Target, an AMP-activated protein kinase glycogen-binding domain-containing protein from Neocallimastigaceae: MTKQQNKNLQPVLFRWKFGGKKVFLTGTFDNWQVSVPMMLDPEAPEEHIATLYLDRSKTHEFKFIVDGTWRLSADFETCDDHSGNFNNVLYPLPPQLLQHRFSHSKMNYAIPNRR

Starting antibody Fv, numbered sequentially along each chain: VH: EVQLQESGPSLVKPSQTLSLTCSVTGDSITSSLWSWIRKFPGNKLEYMGYISYLGRTYYHPSLKSRISITRDTSKNQYYLQLNSVTTEDTATYYCASGALTVWGAGTTVTVSS VL: DIVLTQSPATLSVTPGDSVSLSCRASQSVYGDLHWYQQKSHESPRLLIKYATTRASGIPSRFSGSGSGTDFTLSINSVETEDFGMYFCQQLNTRLSTFGGGTKLEIK

The predicted pose of the binder on its target:
């Protein structure tokens, strides 16, 4: 029963549109380990993407690392990390939306699956 | 292409409520953040607040008691309400996309008796 | 709040001159800084995003540099259409703040 797929898990496309050669994504979902490389989008070769499956009933804080420099994306909300900095943030989806199968195209940072 | 257009009154009396509409074309208002910014006489810019793709709002602390940003997703519009205006609220009001990369043309609002 | 201080307040130049405009932040904004141009009776136009990247359609005579607290907008060989106001904006807080602007005017 606890081995069943968490129905709050949804694919979340992160997109960095603002330049750089080597881009990483990091946040609460990787314990700030800077472990998520972002890859160039073949359909938009100046932009970097990463897709993560995240529990959208929870808050996720994150940042981008662009050529070694920490950056906030203007495409996401920000929040105070209470240590003198700010992070990008995804707030929980309402319960009604967690029951729906969202299309990736409903958010600017979603990529349709290849199928 | 994303385009934004402000509409509303150009003259509002003190103590009244200023209401503005931003009409968005070329993108859905549920896909990004949408902002209200104003420019005072003398060229000072103030970020008034935003409404997120989920309808969450965040407001400038100095305006929090008087400001409301709302939306109508079926009309692809979002709105500014500023209550209890004074002459100090005279400004050009802009709507803008989340990253402030696309701005409306601006609408000048004068608060005068 | 992060205060952005732009200098000089006014810069008088002849077309063909090269100029640099300064924006200083009261604390680090890393690279999260934009530059805008605003001409009379127009909306702001994004010139430089994230300190160094020219926005689409912006001539190569505009460039940005800096990180942390000190940022520079450079205009190489000013043209007559470049006169107007220039603003910096930081994106490192929940609501952006803007600098007070630099007016670029003909000498």
């Amino acid at each position: 029963m606890t081995k069943q797929q968490n129905k709050n898990l949804q694919p979340v496309l992160f997109r960095w549109k603002f330049g750089g050669k080597k881009v990483f994504l990091t946040g609460t979902f990787d314990n700030w380990q800077v472990s998520v490389p972002m890859m160039l989008d073949p359909e938009a070769p100046e932009e970097h993407i990463a897709t993560l499956y995240l529990d959208r009933s929870k808050t996720h804080e994150f940042k981008f690392i662009v050529d070694g420099t920490w950056r906030l994306s203007a495409d996401f909300e920000t929040c105070d990390d209470h240590s003198g900095n700010f992070n990008n943030v995804l707030y929980p989806l309402p319960p009604q939306l967690l029951q729906h199968r969202f299309s990736h195209s409903k958010m600017n940072y979603a990529i349709p699956n290849r199928r | 292409e994303v385009q934004l257009q402000e509409s509303g009154p150009s003259l509002v009396k003190p103590s009244q409520t200023l209401s503005l509409t931003c009409s968005v074309t070329g993108d859905s208002i549920t896909s990004s953040l949408w902002s209200w910014i104003r420019k005072f006489p003398g060229n000072k810019l103030e970020y008034m607040g935003y409404i997120s793709y989920l309808g969450r709002t965040y407001y400038h602390p100095s305006l929090k008691s008087r400001i409301s940003i709302t939306r109508d997703t079926s009309k692809n519009q979002y709105y500014l309400q500023l209550n209890s205006v004074t002459t100090e609220d005279t400004a050009t009001y802009y709507c803008a996309s989340g990253a402030l990369t696309v701005w409306g043309a601006g609408t000048t609002v004068t608060v005068s008796s | 709040d992060i205060v952005l201080t732009q200098s000089p307040a006014t810069l008088s130049v002849t077309p063909g001159d090269s100029v640099s405009l300064s924006c200083r932040a009261s604390q680090s904004v890393y690279g999260d800084l934009h530059w805008y141009q605003q001409k009379s009776h127009e909306s702001p136009r994004l010139l430089i995003k994230y300190a160094t990247t020219r926005a689409s359609g912006i001539p190569s005579r505009f460039s940005g540099s800096g990180s942390g607290t000190d940022f520079t907008l450079s205009i190489n060989s000013v043209e007559t259409e470049d006169f107007g106001m220039y603003f910096c904006q930081q994106l490192n807080t929940r609501l952006s703040t803007f600098g007070g602007g630099t007016k670029l005017e003909i000498k």

All structures and binding effects here are computed estimates, and none has been tested by experiment.

## Variant 1

Problem: What does light-chain p.Asn92Tyr do in CDR-L3?

Solution: The modelled interface deteriorates. Asn92 only grazes target Leu72 and Phe86, and with tyrosine the model finds no reliable placement for the antibody. The ring may be too bulky here.

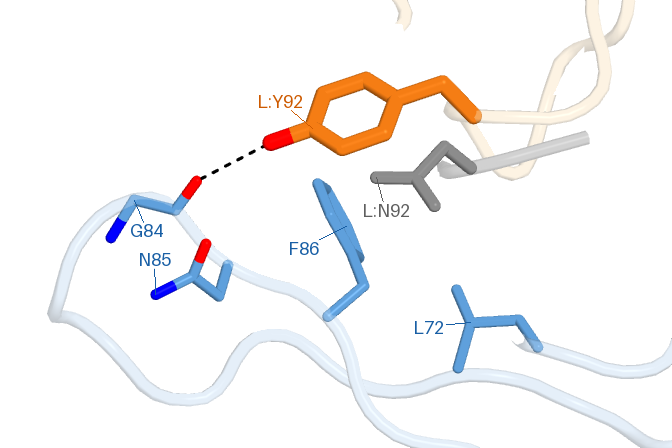
Light-chain p.Asn92Tyr near target Leu72, Gly84, Asn85 and Phe86, with the old side chain gray, the new one orange and target residues blue. The close-ups each come from a single predicted structure, whose polar contacts are dashed; the discussion ignores those that don't recur across predictions.

## Variant 2

Problem: How does light-chain p.Tyr30Asn, in CDR-L1, compare with the starting design?

Solution: It comes out about level in the prediction and is not kept. Tyr30 hydrogen-bonds to target Asn85, whereas the shorter asparagine makes no lasting contact. Other contacts shift both ways, possibly masking the loss, but this bond seems dispensable.

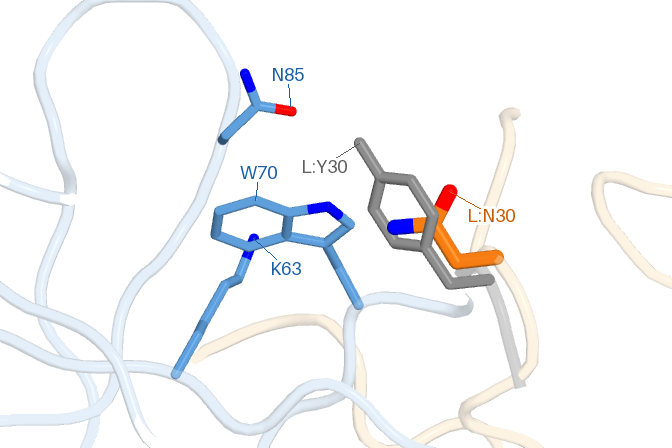
Light-chain p.Tyr30Asn with target Lys63, Trp70 and Asn85.

## Variant 3

Problem: What follows from light-chain p.Gly31Tyr in CDR-L1?

Solution: The variant is strongly disfavored by the calculation. Gly31 just brushes target Arg71, and tyrosine leaves the binding orientation uncertain. Glycine may allow a close approach or a backbone shape that tyrosine cannot.

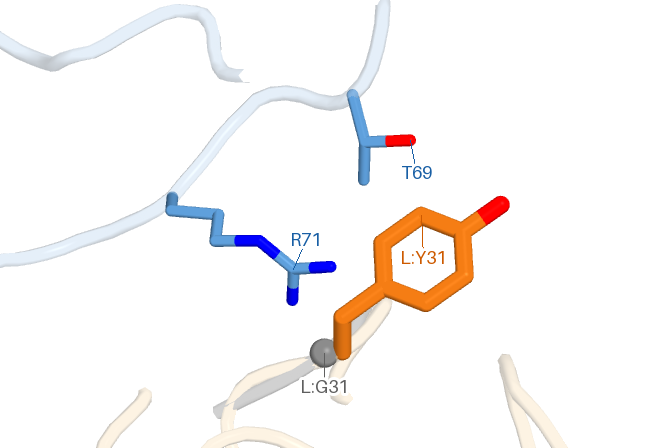
Light-chain p.Gly31Tyr, laid onto the earlier design's pose, with target Thr69 and Arg71.

## Variant 4

Problem: How does light-chain p.Tyr50Ile fare in CDR-L2?

Solution: It is less likely to bind, by the model. Tyr50 rests against target Trp16, Phe18, Arg71 and Leu72 and hydrogen-bonds to the backbone of Leu72 and Ala74. Isoleucine, with neither a flat ring nor a hydroxyl, yields no dependable complex.

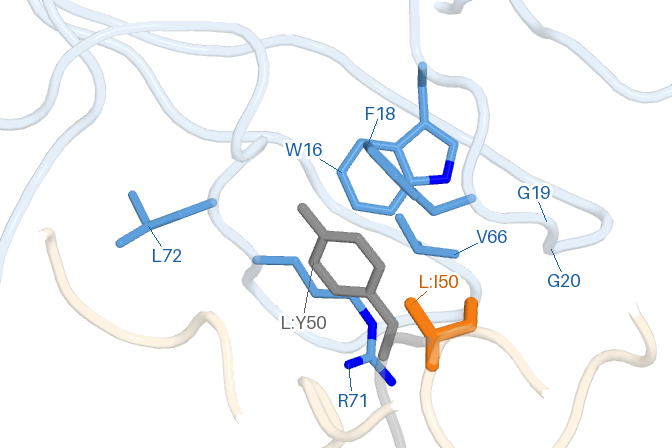
Light-chain p.Tyr50Ile with target Trp16, Phe18, Val66, Arg71 and Leu72.

## Variant 5

Problem: What is the effect of light-chain p.Tyr50Ala?

Solution: This variant comes out behind in the prediction. The model again cannot place the antibody with confidence. A methyl group presumably replaces neither tyrosine's packing nor its hydrogen bonds.

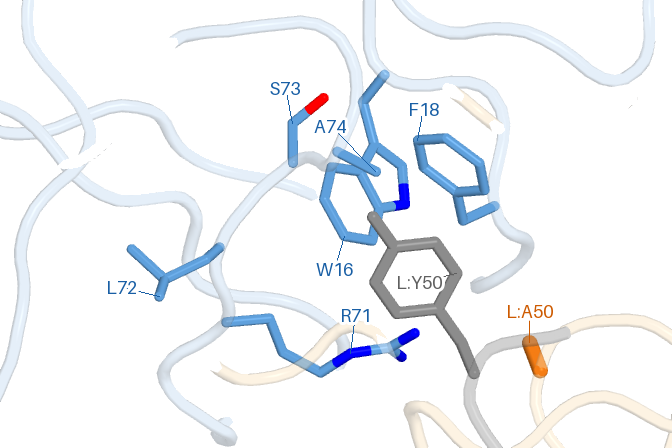
Light-chain p.Tyr50Ala with target Trp16, Phe18 and Arg71 to Ala74.

## Variant 6

Problem: What does light-chain p.His34Phe do in CDR-L1?

Solution: The modelled interface improves, making this the best design so far. Neither residue touches the target consistently, and light-chain Arg94 even loses its backbone hydrogen bond to target Thr78, so contacts do not explain the gain. The less polar ring might pack better within the antibody. Phe34 is carried forward.

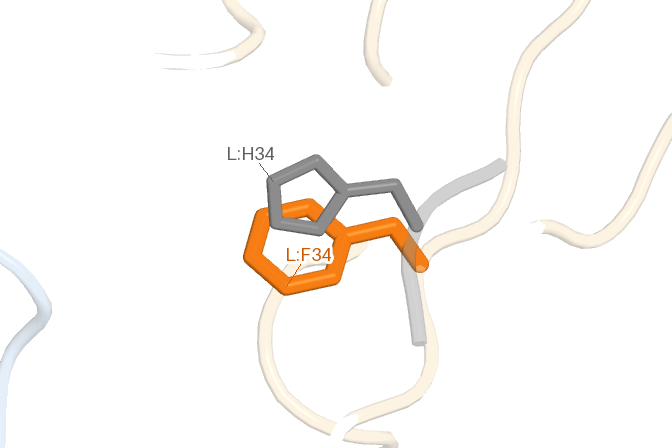
Light-chain p.His34Phe, with no target residue close enough to draw.

## Variant 7

Problem: With Phe34 in place, how does light-chain p.Leu91Tyr fare in CDR-L3?

Solution: It is much less likely to bind, by the model. Leu91 sits against target Ala74, while tyrosine gives no trustworthy arrangement of the partners. The space beside that alanine may not suit a long, rigid side chain.

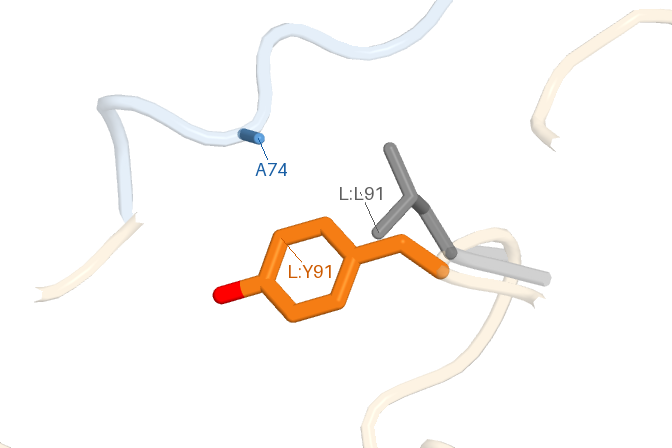
Light-chain p.Leu91Tyr with target Ala74.

## Variant 8

Problem: What happens with light-chain p.Tyr50Leu?

Solution: The calculation disfavors it. Leucine still lies against target Trp16, Phe18 and Arg71, but loses the packing on Leu72 and the hydrogen bonds to the Leu72 and Ala74 backbone. Light-chain Lys49 gains a bond to the backbone of target Lys17, apparently too little to compensate. Hydrophobic contact alone seems insufficient here.

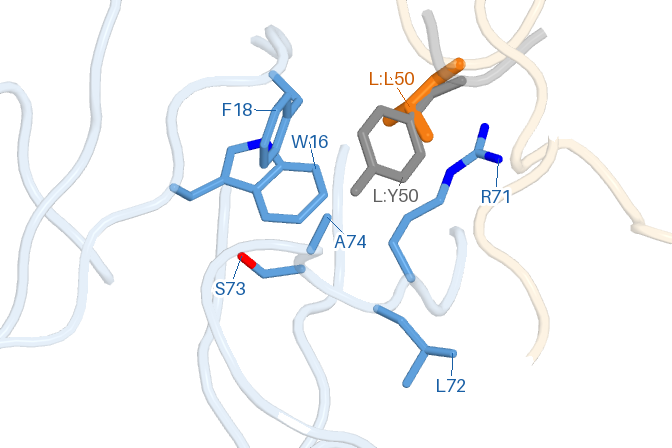
Light-chain p.Tyr50Leu with target Trp16, Phe18 and Arg71 to Ala74.

## Variant 9

Problem: What does heavy-chain p.Asp27Ser do in CDR-H1?

Solution: The modelled interface deteriorates sharply, and the antibody's placement becomes uncertain. Asp27 makes only glancing contact with target Asn113, which does not account for so large an effect.

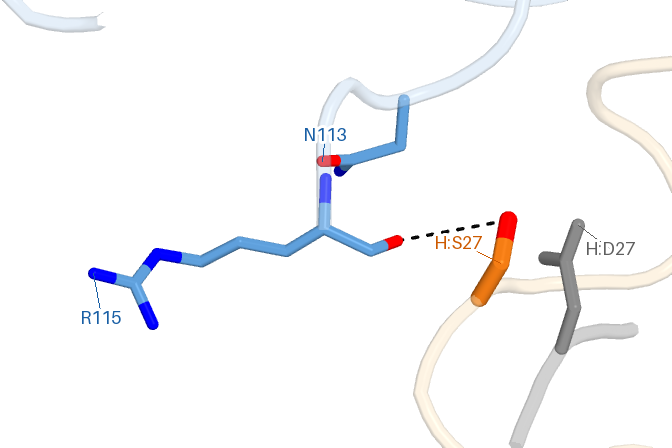
Heavy-chain p.Asp27Ser with target Asn113 and Arg115.

## Variant 10

Problem: How does heavy-chain p.Asp27His compare?

Solution: It comes out far behind in the prediction, also without a reliable complex. Both a smaller and a larger replacement thus fare poorly. Aspartate's negative charge may suit the target's arginine-containing tail, or it may shape the antibody loop, but the contacts establish neither.

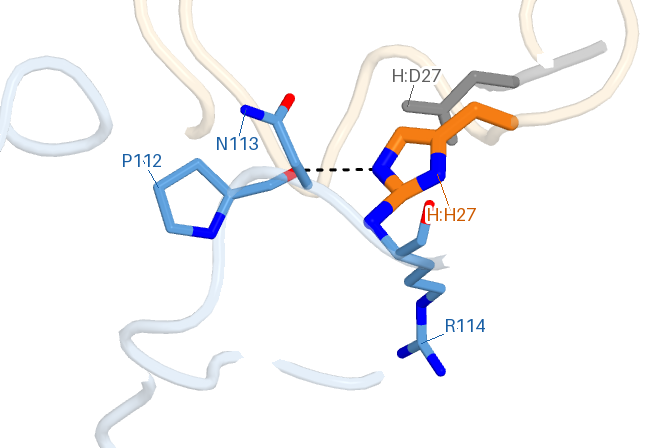
Heavy-chain p.Asp27His with target Pro112, Asn113 and Arg114.

## Variant 11

Problem: What follows from light-chain p.Leu91Met?

Solution: The calculation strongly disfavors it. Leucine's contact with target Ala74 gives way to an uncertain binding orientation. Methionine is hydrophobic and similar in volume, so this result and the tyrosine one suggest that leucine's shorter, branched shape matters.

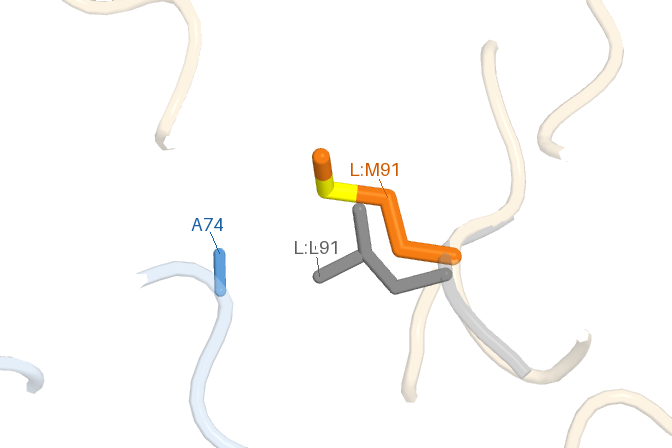
Light-chain p.Leu91Met with target Ala74.

## Variant 12

Problem: What do light-chain p.Lys49Met, in the framework, and p.Asn92Gln, in CDR-L3, do together?

Solution: The pair comes out far ahead in the prediction, and both mutations enter the best design so far. Lys49 lies against target Phe18, which Met49 only skims. Where Asn92 rests on target Leu72, Gln92 meets Phe86 and hydrogen-bonds through its backbone to Thr78. Light-chain Arg94 also gains hydrogen bonds to that threonine.

The loop may be better seated, and removing a charge beside an aromatic patch may help. Neither mutation is tested alone, so the credit cannot be divided.

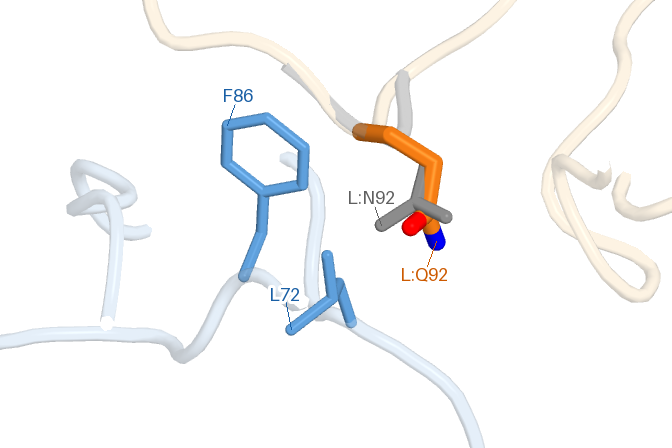
Light-chain p.Asn92Gln with target Leu72 and Phe86.

## Variant 13

Problem: On this background, what does light-chain p.Tyr50Asn do?

Solution: The variant is far less likely to bind, by the model. Asparagine still touches target Trp16 and Arg71, but loses Phe18 and the hydrogen bonds to the Leu72 and Ala74 backbone. Light-chain Gln92 also loses its bond to target Thr78. With the earlier replacements, this suggests that the site needs tyrosine's ring and far-reaching hydroxyl together.

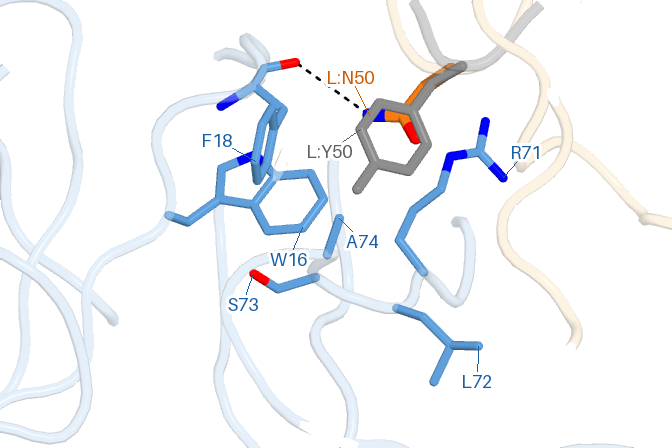
Light-chain p.Tyr50Asn with target Trp16, Phe18 and Arg71 to Ala74.

## Variant 14

Problem: How does heavy-chain p.Ser52Gly fare in CDR-H2?

Solution: The modelled interface is essentially no better or worse, and serine stays. Ser52 only brushes target Glu77, and glycine makes no persistent contact. Serine's side chain probably contributes little.

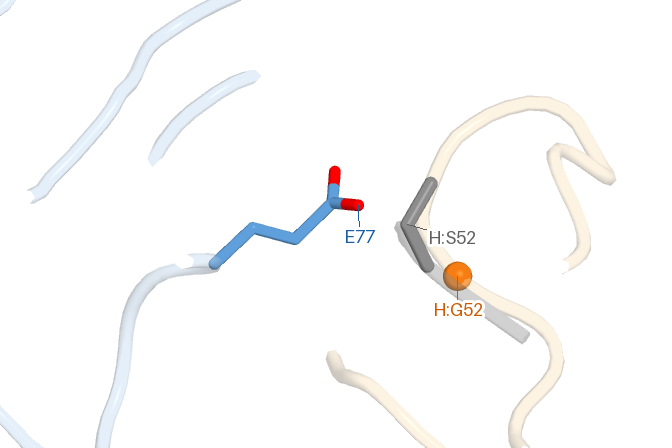
Heavy-chain p.Ser52Gly with target Glu77.

## Variant 15

Problem: What is the effect of light-chain p.Gln92Tyr?

Solution: The modelled interface deteriorates greatly. Tyrosine keeps the contact with target Phe86 but trades the hydrogen bond to Thr78 for one to the Gly84 backbone. Light-chain Tyr30, Leu91 and Arg94 lose contacts with target Asn85, Ala74 and Thr78, respectively. Despite new heavy-chain contacts, the ring appears to unseat its neighbors, consistent with the first variant.

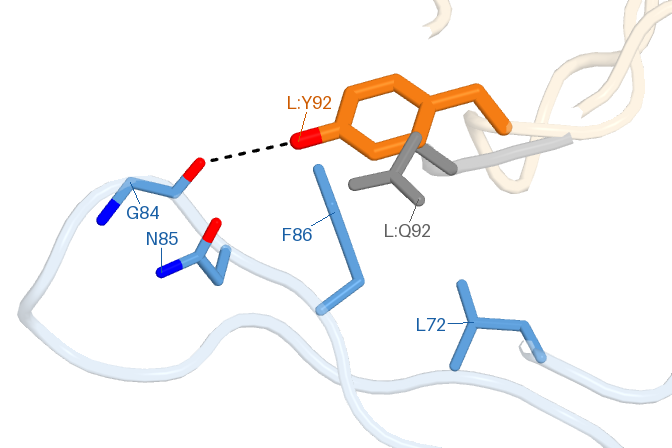
Light-chain p.Gln92Tyr with target Leu72, Gly84, Asn85 and Phe86.

## Variant 16

Problem: What does heavy-chain p.Leu100Phe do in CDR-H3?

Solution: The calculation has no clear preference, and leucine is retained. Neither side chain engages the target consistently, so the extra aromatic surface presumably finds no partner there.

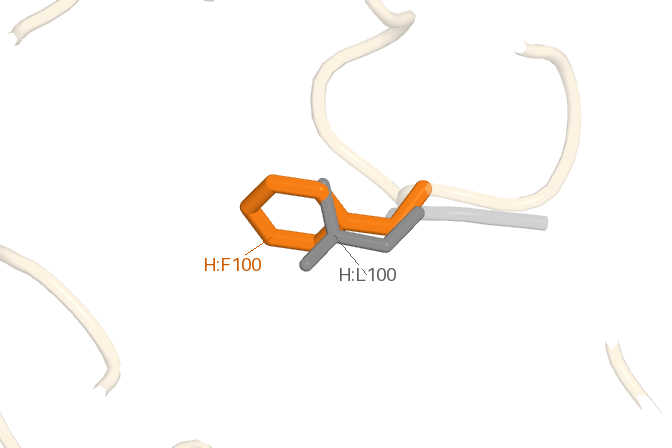
Heavy-chain p.Leu100Phe, with no target residue close enough to draw.

## Variant 17

Problem: How does heavy-chain p.Ser52Asn compare?

Solution: It is more likely to bind, by the model, and becomes the best design so far. Where serine only grazes target Glu77, asparagine presses against it and forms a hydrogen bond. The longer amide plausibly reaches a partner that serine and glycine leave unused.

Heavy-chain Tyr53 also gains a bond to the backbone of target Tyr91, and light-chain Phe34 now meets target Ala74, although light-chain Arg94 gives up a bond to the target's Thr78 backbone.

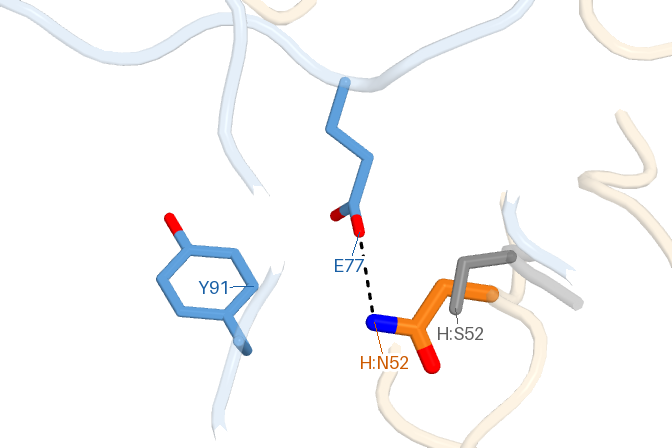
Heavy-chain p.Ser52Asn with target Glu77 and Tyr91.

## Variant 18

Problem: What follows from heavy-chain p.Tyr53Arg in CDR-H2?

Solution: It comes out roughly even in the prediction, and tyrosine stays. Tyr53 lies against target Leu90, Tyr109 and Ala110 and hydrogen-bonds to the Tyr91 backbone. Arginine instead bonds to the backbone of target Tyr109. The contacts do not show why the lost packing costs so little.

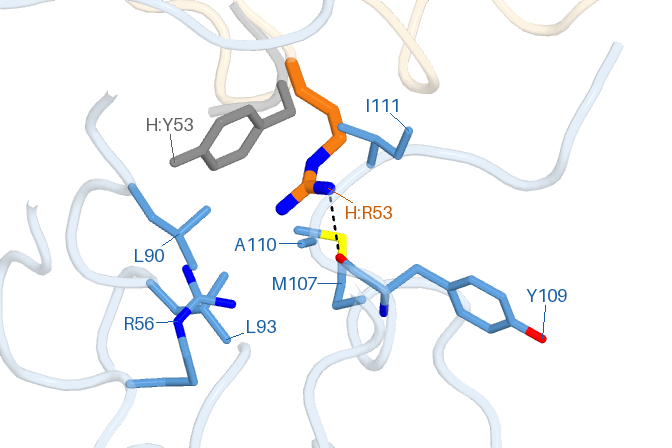
Heavy-chain p.Tyr53Arg with target residues including Leu90, Tyr109 and Ala110.

## What the predictions favor

The best design overall is variant 17: VH: EVQLQESGPSLVKPSQTLSLTCSVTGDSITSSLWSWIRKFPGNKLEYMGYINYLGRTYYHPSLKSRISITRDTSKNQYYLQLNSVTTEDTATYYCASGALTVWGAGTTVTVSS VL: DIVLTQSPATLSVTPGDSVSLSCRASQSVYGDLFWYQQKSHESPRLLIMYATTRASGIPSRFSGSGSGTDFTLSINSVETEDFGMYFCQQLQTRLSTFGGGTKLEIK

It carries light-chain p.His34Phe, p.Lys49Met and p.Asn92Gln with heavy-chain p.Ser52Asn. It comes out far ahead of the start in the prediction, with a confidently modelled interface.

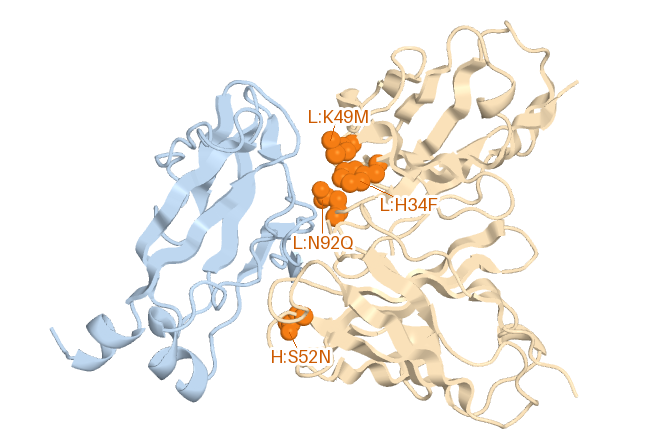
The final complex, with the target pale blue, the antibody pale orange and side chains that differ from the start as orange spheres.

The predictions favor tyrosine at light-chain position 50, covering target Trp16, Phe18, Arg71 and Leu72 while hydrogen-bonding to the adjacent backbone. Target Ala74 suits hydrophobic neighbors: light-chain Leu91 and Phe34, and heavy-chain Ala99. Target Thr78 takes backbone hydrogen bonds from light-chain Gln92, Thr93 and Arg94, with Gln92 and Thr93 also resting on target Phe86. Gln92 is favored in combination with light-chain Met49, beside target Phe18.

Target Glu77 suits hydrogen-bond donors and positive charge, supplied by heavy-chain Tyr50 and Asn52 and a salt bridge from light-chain Arg94. Light-chain position 30 and heavy-chain positions 53 and 100 tolerate the replacements tried.

The calculation disfavors tyrosine at light-chain positions 31, 91 and 92, methionine at light-chain position 91, and aliphatic or short polar replacements for light-chain Tyr50. It also favors keeping heavy-chain Asp27, however slight its contact with the target appears.